# A nanobody against an alkaline-shock protein

The target is an alkaline-shock protein from Erysipelotrichaceae, possibly one domain of it.

Target sequence, numbered in order along the chain: MAQEYIAMNTKEKGLVALSTEVFSSIAAVCVEEDQAVELADKKAFKNAIQSKVVNDRLHIIVNVKVKYNSNVPDVASNLQRKIYENIKHMCDIEPEEIDIRVIGFDFKE

Starting nanobody, numbered the same way: DVQLQASGGGSVQAGGSLRLSCVASQNLSSLSIMGWYRQVPGSQRERVALIVRDVTDYAGSVEGRFTISRDNAKNSIYLQMNNLKPEDSAVYYCRALGSGNYWGQGTQVTVSS

Modelled complex:
């Protein structure tokens, strides 16, 4: 229940807050839909993804394994773009940083 | 192309309840990121509730009163709205992200005191 929130205050609509868990869930969906990556912990995405608010700016760290023979920079860049776009579209928030950390390789087909 | 059909709006007195429904034209398993938004004329649409797989989040003004849920067998998401207040009056839209960014046509909710 204790979660970090980003407060977005509009003068006509009051304070709007989002739990950082929602950002991690969006990132998890993006990874699960990408054939070239998998989360470092597929059963507990909270162990593989950190969403933090630093100076009212959203930072996301995503730990992944990349499919053997993949172009790592391209895979990471594509994943960053997808996470950014989905969060921007659904939450009206532009993440400050999305850090894709490749911690290993996956040899599955 | 994904089509979303929203329904369940209406007029209700303050303190009452309504249940909104949003039916998708394709299986919800391909629509992992969905939500409800609302708009009063002359204002921007505001986020009311999100559901991302099993994770839900709510605007502070509705938390504790509204519940978003998903029924994949019926290709539907719902918004249960309890203890309604006049400030909840708006057109409510469902939204989904998939291969594109899709919106339903909206359903009017009017709460009178």
């Amino acid at each position: 229940m204790a979660q970090e929130y980003i407060a977005m205050n509009t003068k006509e609509k009051g304070l709007v807050a989002l739990s950082t868990e929602v950002f991690s869930s969006i990132a998890a969906v993006c990874v699960e839909e990408d054939q070239a990556v998998e989360l470092a912990d597929k059963k507990a995405f909270k162990n593989a993804i950190q969403s933090k608010v630093v100076n009212d700016r959203l930072h996301i760290i995503v730990n992944v394994k990349v499919k053997y023979n993949s172009n790592v920079p391209d895979v990471a860049s594509n994943l960053q773009r997808k996470i950014y776009e989905n969060i921007k579209h659904m939450c009206d928030i532009e993440p400050e940083e999305i850090d894709i950390r490749v911690i290993g390789f996956d040899f599955k087909e | 192309d994904v089509q979303l059909q929203a329904s369940g709006g209406g007029s209700v007195q303050a303190g009452g309840s309504l249940r909104l429904s949003c039916v998708a034209s394709q299986n919800l398993s391909s629509l992992s990121i969905m939500g409800w938004y609302r708009q009063v004329p002359g204002s921007q649409r505001e986020r009311v509730a999100l559901i991302v797989r099993d994770v839900t989040d709510y605007a502070g003004s509705v938390e504790g009163r509204f519940t978003i849920s998903r029924d994949n067998a019926k290709n539907s998401i719902y918004l249960q709205m309890n203890n309604l207040k006049p400030e909840d009056s708006a057109v409510y839209y469902c939204r989904a992200l998939g291969s594109g960014n899709y919106w339903g046509q909206g359903t009017q909710v009017t709460v009178s005191s």

Everything that follows is computed, structures and verdicts alike: a prediction model's score for the interface, not a laboratory measurement, decides how each mutation is judged.

## Step 1: Phenylalanine in place of Ile33

Q: Ile33 sits in CDR1, the nanobody's first binding loop, and packs against four target residues: Ile26, Val29, Asn86 and Met90. The mutation puts phenylalanine in place of Ile33, trading a compact greasy side chain for a larger aromatic one. Does the extra surface help?

A: No, the variant ranks far lower, and the template stays as it is. The model no longer settles on a trustworthy placement, so there are no new contacts to read. A likely reason is size: phenylalanine may be too bulky for a spot that isoleucine already fills.

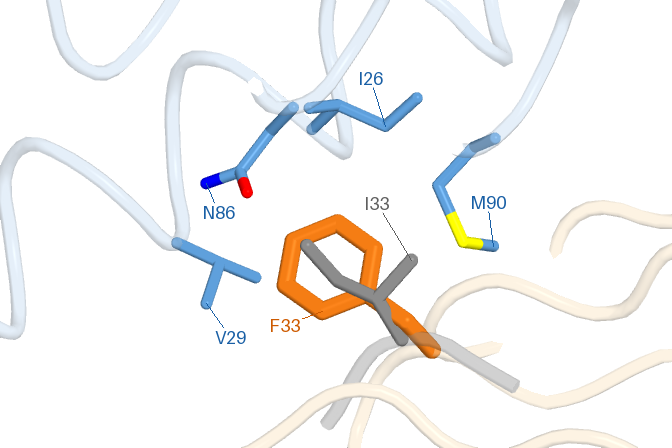
Phenylalanine in place of Ile33, near target residues Ile26, Val29, Asn86 and Met90; the old side chain is gray, the new one orange and the target blue. The close-ups each come from a single predicted structure, whose polar contacts are dashed; the discussion ignores those that don't recur across predictions.

## Step 2: Serine in place of Arg53, leucine in place of Asp57

Q: Both residues belong to CDR2. Arg53 packs on the target's Val29 and forms a salt bridge with its Glu32, while Asp57 packs on Leu18 and its side chain hydrogen-bonds to the backbone of Ser19. This step puts serine in place of Arg53 and leucine in place of Asp57. Can the loop do without both charges?

A: The modelled interaction gets far weaker, and the template is kept. Again the predicted placement is too uncertain to interpret. Serine cannot form a salt bridge and leucine cannot hydrogen-bond through its side chain, so lost polar contacts probably matter, but the pair does not show which loss costs more.

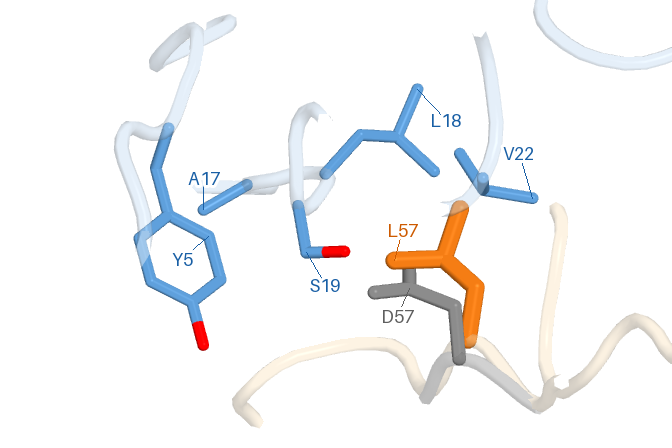
Leucine in place of Asp57, laid onto the earlier design's pose, with target residues Tyr5, Ala17, Leu18, Ser19 and Val22.

## Step 3: Glycine in place of Val55, alanine in place of Asp57

Q: Val55, also in CDR2, packs on the target's Glu21, Val22 and Ser25. Here glycine goes in place of Val55, and alanine in place of Asp57, which still holds Leu18 and Ser19. What happens when both side chains are trimmed?

A: The double variant scores below the template, which remains in place. The nanobody now docks differently: Gly55 only grazes the target's Met90, and Ala57 packs on that same residue. Perhaps too little side chain is left to hold the original arrangement, though the two mutations cannot be judged separately.

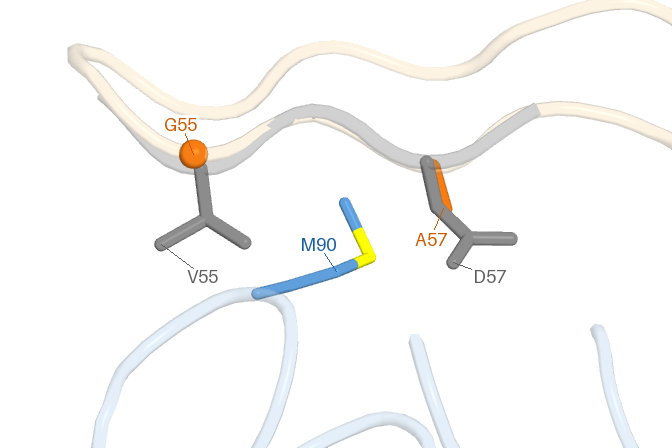
Glycine in place of Val55 and alanine in place of Asp57, with the old binder laid onto the new pose, near target residue Met90.

## Step 4: Valine in place of Leu50, tryptophan in place of Val55

Q: Leu50, in CDR2, makes only light contact with the target's Val22, Met90 and Cys91. Val55 has its firmer packing on Glu21, Val22 and Ser25. The step shrinks one and enlarges the other: valine in place of Leu50, tryptophan in place of Val55. Does that redistribution of bulk pay?

A: It is predicted to impair binding badly, so the template does not change. No dependable placement emerges. Tryptophan is much larger than valine and may not fit at position 55, but the change at Leu50 could contribute too.

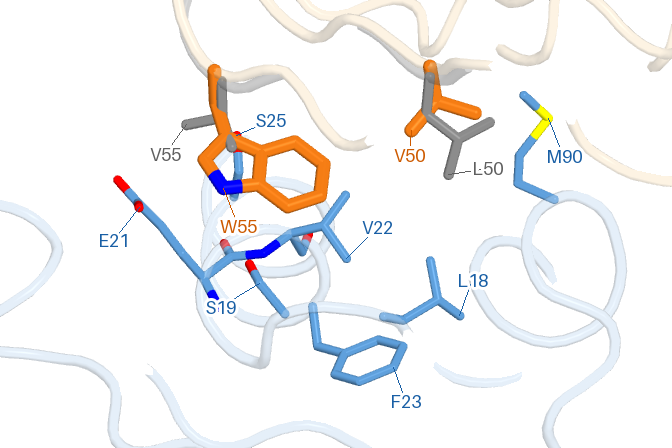
Valine in place of Leu50 and tryptophan in place of Val55, laid onto the earlier design's pose, with target residues Leu18, Ser19, Glu21, Val22, Phe23, Ser25 and Met90.

## Step 5: Phenylalanine in place of Leu50

Q: Leu50 returns, this time alone. Its contacts with Val22, Met90 and Cys91 on the target are slight, and phenylalanine in place of Leu50 offers a larger, aromatic surface. Is a bigger side chain the way to fill this spot?

A: Not by this prediction: the variant ranks lower, and the template stands. Phe50 does pack more fully, on the target's Leu18, Val22, Met90 and Cys91, and the backbone of Gly98 gains a hydrogen bond to Asn86. Yet the backbone of Val52 loses its hydrogen bond to Ser25, Arg95 loses its packing on Met90, and Leu97 loses its packing on Asn86. The added bulk may disturb neighbours worth more than the new contacts.

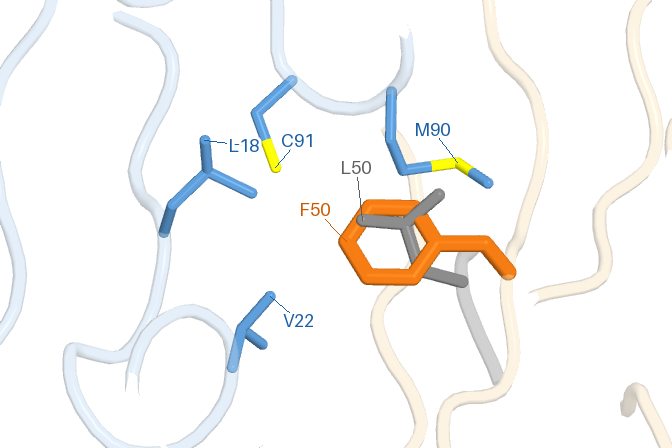
Phenylalanine in place of Leu50, near target residues Leu18, Val22, Met90 and Cys91.

## Step 6: Methionine in place of Leu97

Q: Leu97 sits in CDR3 and packs on the target's Asn86, His89 and Met90. Methionine in place of Leu97 keeps the greasy character but is longer and more flexible. Does the interface notice?

A: Hardly. The variant scores level with the template, which is retained. Met97 packs on the same three residues, and the similar polarity of the two side chains probably explains the tie.

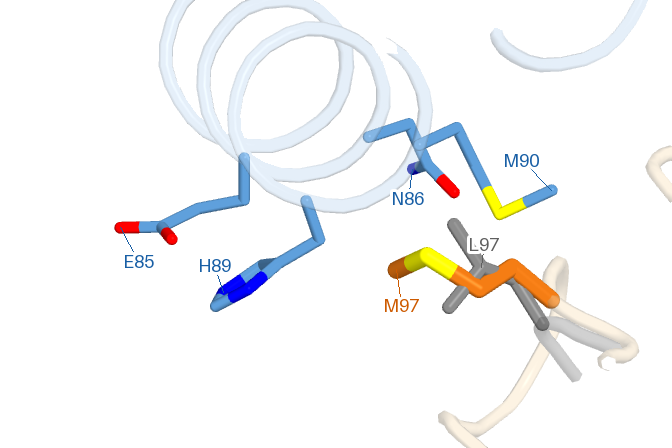
Methionine in place of Leu97, near target residues Glu85, Asn86, His89 and Met90.

## Step 7: Glutamine in place of Arg53, proline in place of Arg95

Q: Arg53 has its salt bridge to the target's Glu32 and its packing on Val29. Arg95, in CDR3, hydrogen-bonds through its side chain to the backbone of His89 and packs on His89 and Met90. What if glutamine goes in place of Arg53 and proline in place of Arg95?

A: The predicted interaction weakens greatly, and the mutations are not carried forward. The model gives no placement worth trusting. Neither newcomer has a positive charge, and proline's side chain cannot hydrogen-bond, so both sites plausibly lose anchors; their shares of the damage stay unknown.

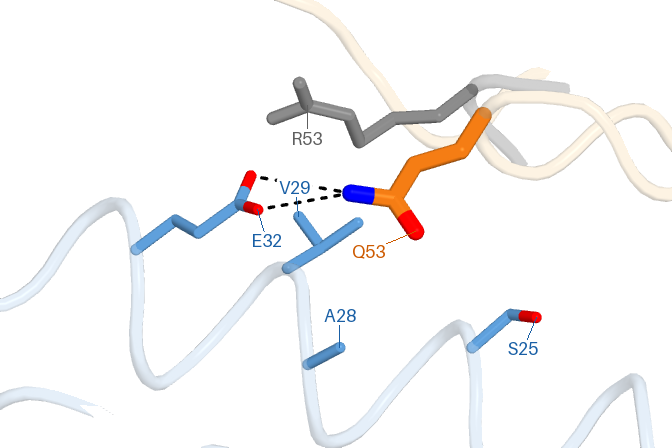
Glutamine in place of Arg53, near target residues Ser25, Ala28, Val29 and Glu32.

## Step 8: Alanine in place of Met34

Q: Met34 lies in CDR1 and makes only faint contact with the target's Met90. Alanine in place of Met34 removes most of the side chain. Does so marginal a residue matter?

A: It does: the variant ranks higher and becomes the new template. Ala34 touches Met90 just as faintly as before, so the contacts do not explain the gain.

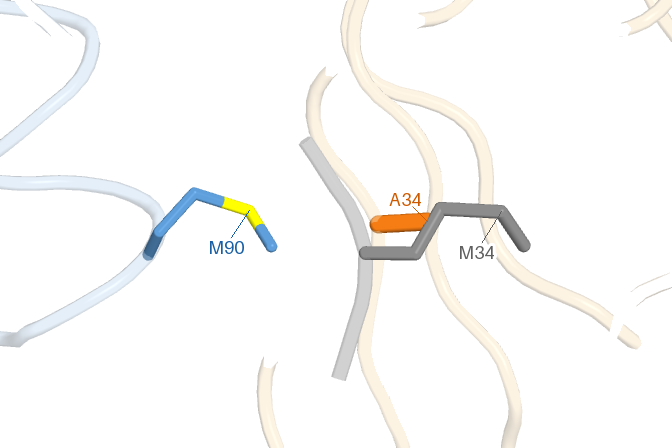
Alanine in place of Met34, near target residue Met90.

## Step 9: Leucine in place of Arg53, asparagine in place of Asp57

Q: In the new template, Arg53 packs on the target's Val29 and Phe45 and keeps its salt bridge to Glu32. Asp57 packs on Leu18 and Val22, with its side chain hydrogen-bonded to the backbone of Ser19. Leucine now goes in place of Arg53 and asparagine in place of Asp57. Can a greasy residue and a neutral one stand in for two charges?

A: This pair scores far below the template, which is left alone. The nanobody shifts to another pose, where Leu53 packs on the target's Leu18 and Asn57 on Met90. Leucine cannot pair with Glu32, a plausible part of the loss, but the step does not separate the two mutations.

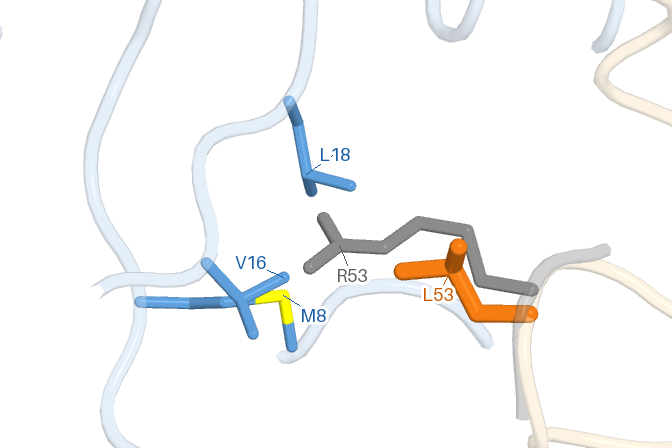
Leucine in place of Arg53, with the old binder laid onto the new pose, near target residues Met8, Val16 and Leu18.

## Step 10: Alanine in place of Asp57

Q: Asp57 is now tested by itself. With alanine in place of Asp57, the packing on the target's Leu18 and Val22 and the hydrogen bond to the backbone of Ser19 are all at stake. How much rests on this one side chain?

A: A great deal, it seems: the mutation is predicted to impair binding severely, and the template holds. Ala57 just brushes Leu18 and Val22. Elsewhere, Tyr37 loses packing on Met90, and the backbone of Val52 loses its hydrogen bond to Ser25. Alanine is probably too small and too nonpolar to do this job.

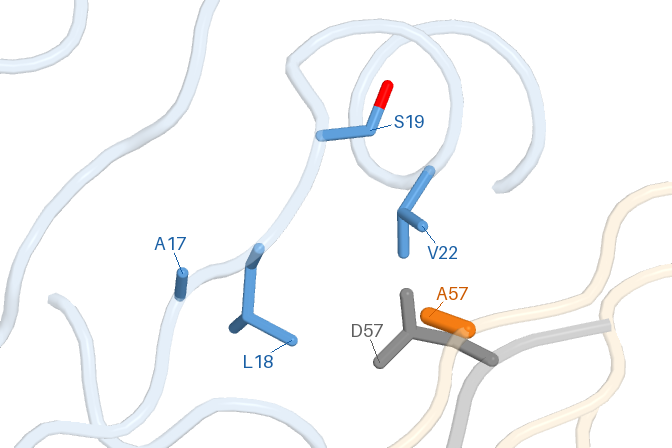
Alanine in place of Asp57, near target residues Ala17, Leu18, Ser19 and Val22.

## Step 11: Serine in place of Val55

Q: Val55 still packs on the target's Glu21, Val22 and Ser25. Serine in place of Val55 is similar in size but polar. Could a hydrogen bond replace greasy packing?

A: The exchange happens, but the variant ranks lower and is set aside. Ser55 hydrogen-bonds to Ser25, and Ile33 gains packing on Ile26, while the backbone of Val52 loses its own hydrogen bond to Ser25. The likely reason is that one polar contact does not repay the lost nonpolar packing.

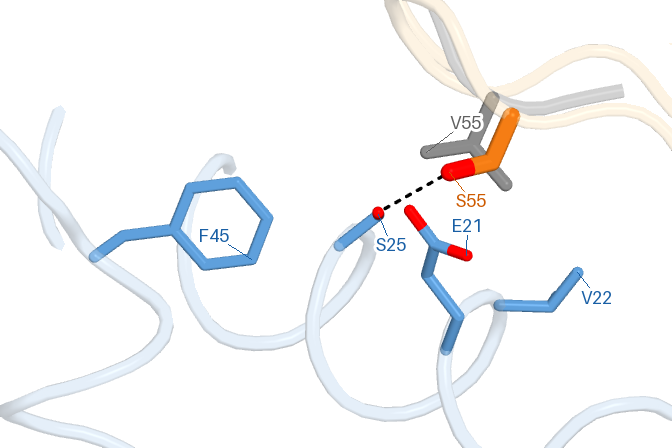
Serine in place of Val55, near target residues Glu21, Val22, Ser25 and Phe45.

## Step 12: Arginine in place of Ser32

Q: Ser32, in CDR1, packs on the target's Val29. Arginine in place of Ser32 brings a long, positively charged side chain. What does it do to the interface?

A: The modelled interaction gets stronger, and this variant becomes the template. Arg32 still packs on Val29 and adds a salt bridge to the target's Glu32. Attraction between opposite charges is the likely source of the gain.

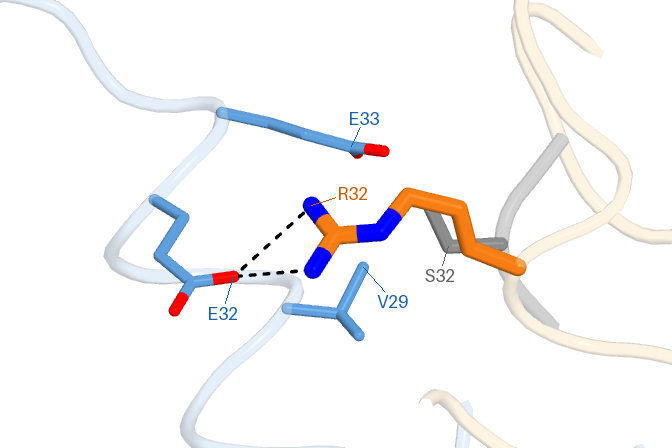
Arginine in place of Ser32, near target residues Val29, Glu32 and Glu33.

## Step 13: Aspartate in place of Leu50 and of Asn101

Q: Leu50 lightly touches the target's Leu18, Val22, Met90 and Cys91, and Asn101, in CDR3, grazes His89. Aspartate goes in place of Leu50 and also in place of Asn101. How does the interface take two new negative charges?

A: Poorly: the double variant ranks far lower, and the template persists. Its placement is too doubtful to yield contacts. A charge at position 50, facing mostly nonpolar residues, is a reasonable suspect, though Asn101 changes as well.

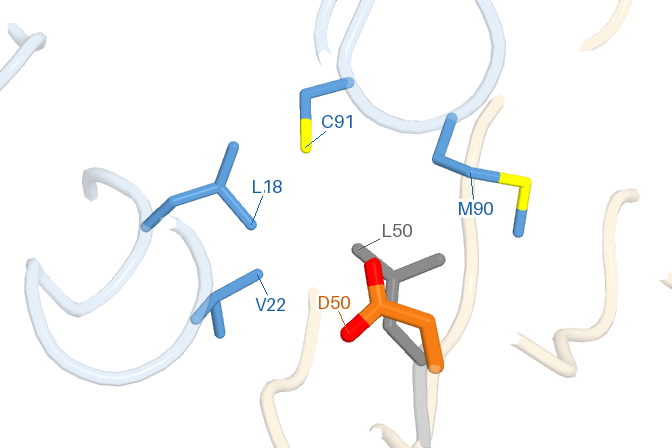
Aspartate in place of Leu50, laid onto the earlier design's pose, near target residues Leu18, Val22, Met90 and Cys91.

## Step 14: Leucine in place of Val52, glutamate in place of Arg53

Q: Val52, in CDR2, packs on the target's Ser25 and Ile26, and its backbone hydrogen-bonds to Ser25. Arg53 packs on Val29 and Phe45 and pairs with Glu32. This step puts leucine in place of Val52 and glutamate in place of Arg53. Does the loop keep its grip?

A: The pair scores below the template, so neither mutation is kept. The nanobody takes up a different pose, with Leu52 on the target's Val22 and Met90, and Glu53 on Thr10 and Val16. Glutamate would repel Glu32 where arginine attracts it, which may help drive the shift, but leucine's part is not isolated.

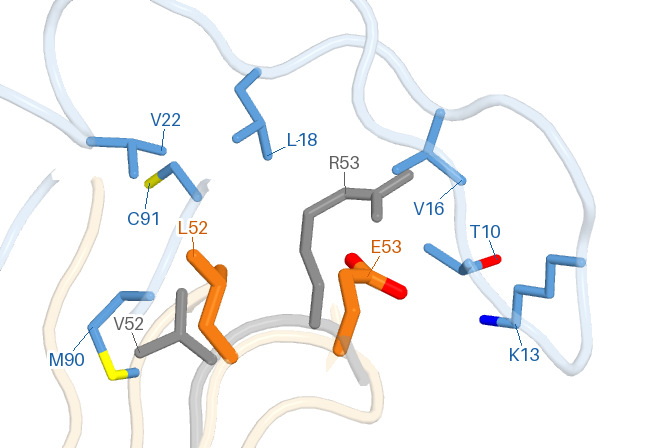
Leucine in place of Val52 and glutamate in place of Arg53, with the old binder laid onto the new pose, near target residues Thr10, Lys13, Val16, Leu18, Val22, Met90 and Cys91.

## Step 15: Asparagine in place of Val52

Q: Now Val52 changes alone. Asparagine in place of Val52 swaps a nonpolar side chain for a polar one where the template packs on the target's Ser25 and Ile26. Is that tolerated?

A: The variant is predicted to bind much less well, and the template survives. The pose changes again, leaving Asn52 in only glancing contact with Val22, Met90 and Cys91. Asparagine's polarity probably suits this packing site poorly.

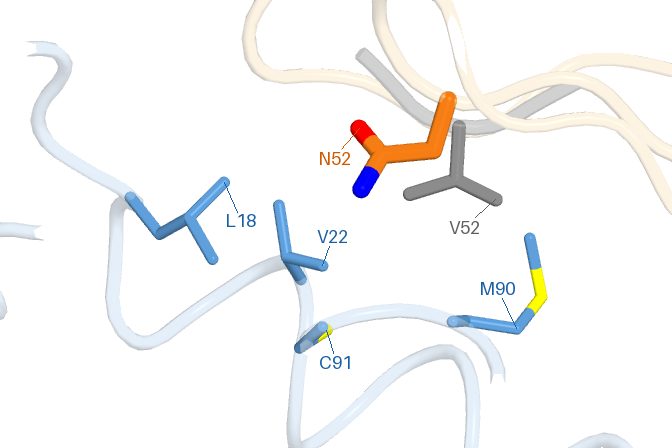
Asparagine in place of Val52, with the old binder laid onto the new pose, near target residues Leu18, Val22, Met90 and Cys91.

## Step 16: Asparagine in place of Asp57

Q: Asp57 packs on the target's Val22 and hydrogen-bonds through its side chain to the backbone of Ser19. Asparagine in place of Asp57 removes the charge but keeps nearly the same size. Is the charge needed?

A: Apparently not, as the variant scores about even with the template, which is kept. Asn57 still packs on Val22, although the hydrogen bond to Ser19 is no longer seen. Similar size and retained polarity may be enough here.

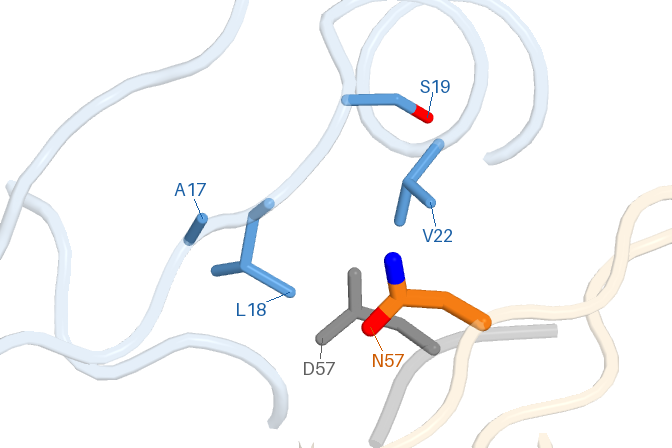
Asparagine in place of Asp57, near target residues Ala17, Leu18, Ser19 and Val22.

## Step 17: Alanine in place of Leu28, glutamine in place of Leu97

Q: Leu28, in CDR1, has no steady contact with the target, while Leu97 packs on Asn86, His89 and Met90. Alanine goes in place of Leu28 and glutamine in place of Leu97. What follows from trimming one and making the other polar?

A: The pair ranks higher and becomes the template. Gln97 trades its packing for a hydrogen bond to the target's Glu33, Ile33 gains packing on Ile26, and Arg53 now packs on Glu32 too. Ala28 still makes no steady contact. A polar partner for Glu33 may help, but the gain belongs to the pair, since neither mutation is tested alone.

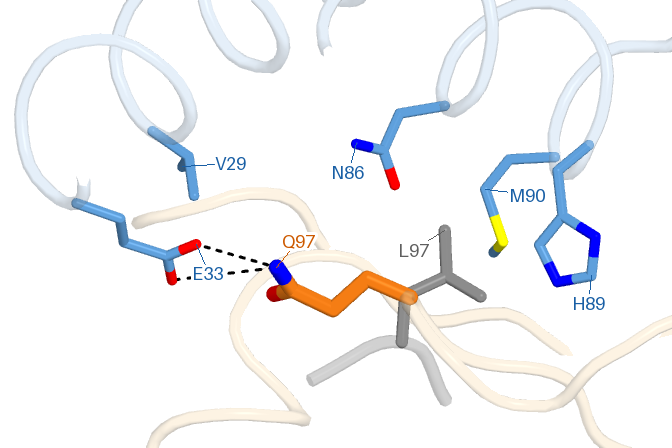
Glutamine in place of Leu97, near target residues Val29, Glu33, Asn86, His89 and Met90.

## The final design

The last template is the best design overall. It ranks far higher than the starting nanobody, with a confidently predicted interface, and differs from it by alanine in place of Leu28, arginine in place of Ser32, alanine in place of Met34 and glutamine in place of Leu97.

Final nanobody: DVQLQASGGGSVQAGGSLRLSCVASQNASSLRIAGWYRQVPGSQRERVALIVRDVTDYAGSVEGRFTISRDNAKNSIYLQMNNLKPEDSAVYYCRAQGSGNYWGQGTQVTVSS

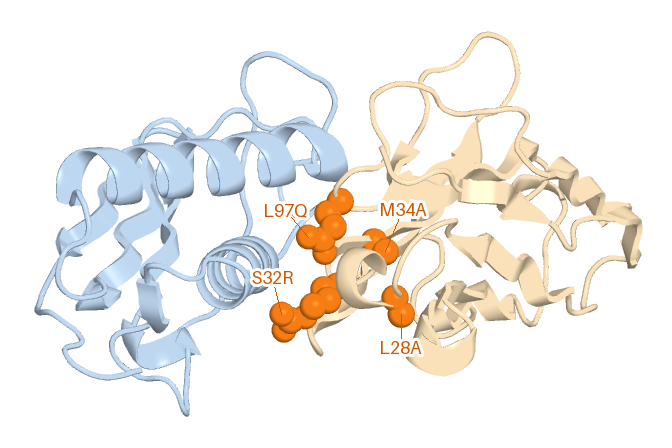
The whole final complex, with the target pale blue, the binder pale orange and the side chains that differ from the start shown as orange spheres.

## What this target wants from a binder

The predictions favor positive charge facing the target's acidic helix. Arginine at position 32 is the clearest case, because it is tested alone and gains a salt bridge to Glu32. Arginine at 53 pairs with the same residue; serine, glutamine, leucine and glutamate there all fare worse, though always alongside a second mutation.

They also favor compact nonpolar side chains in the middle of the interface. Isoleucine at 33 outranks phenylalanine, and valine at 52 outranks asparagine. Valine at 55 outranks serine, and the paired trials with glycine and tryptophan there lose as well. At 50, leucine outranks phenylalanine, and the pairs that bring in valine or aspartate also lose.

Position 57, near the target's Leu18, Ser19 and Val22, calls for a side chain with some size and polarity: aspartate and asparagine score about equally, while alanine falls far behind. In CDR3, arginine at 95 holds His89 and Met90, and its one replacement, proline, loses in company with another mutation. Position 97 is more forgiving: leucine and methionine tie, and glutamine appears in a pair that gains.

What to avoid, on these predictions, is extra bulk at 33 or 50, polar replacements at 52 or 55, and the loss of arginine at 53. Alanine at 34 is favored too, for reasons the contacts leave open.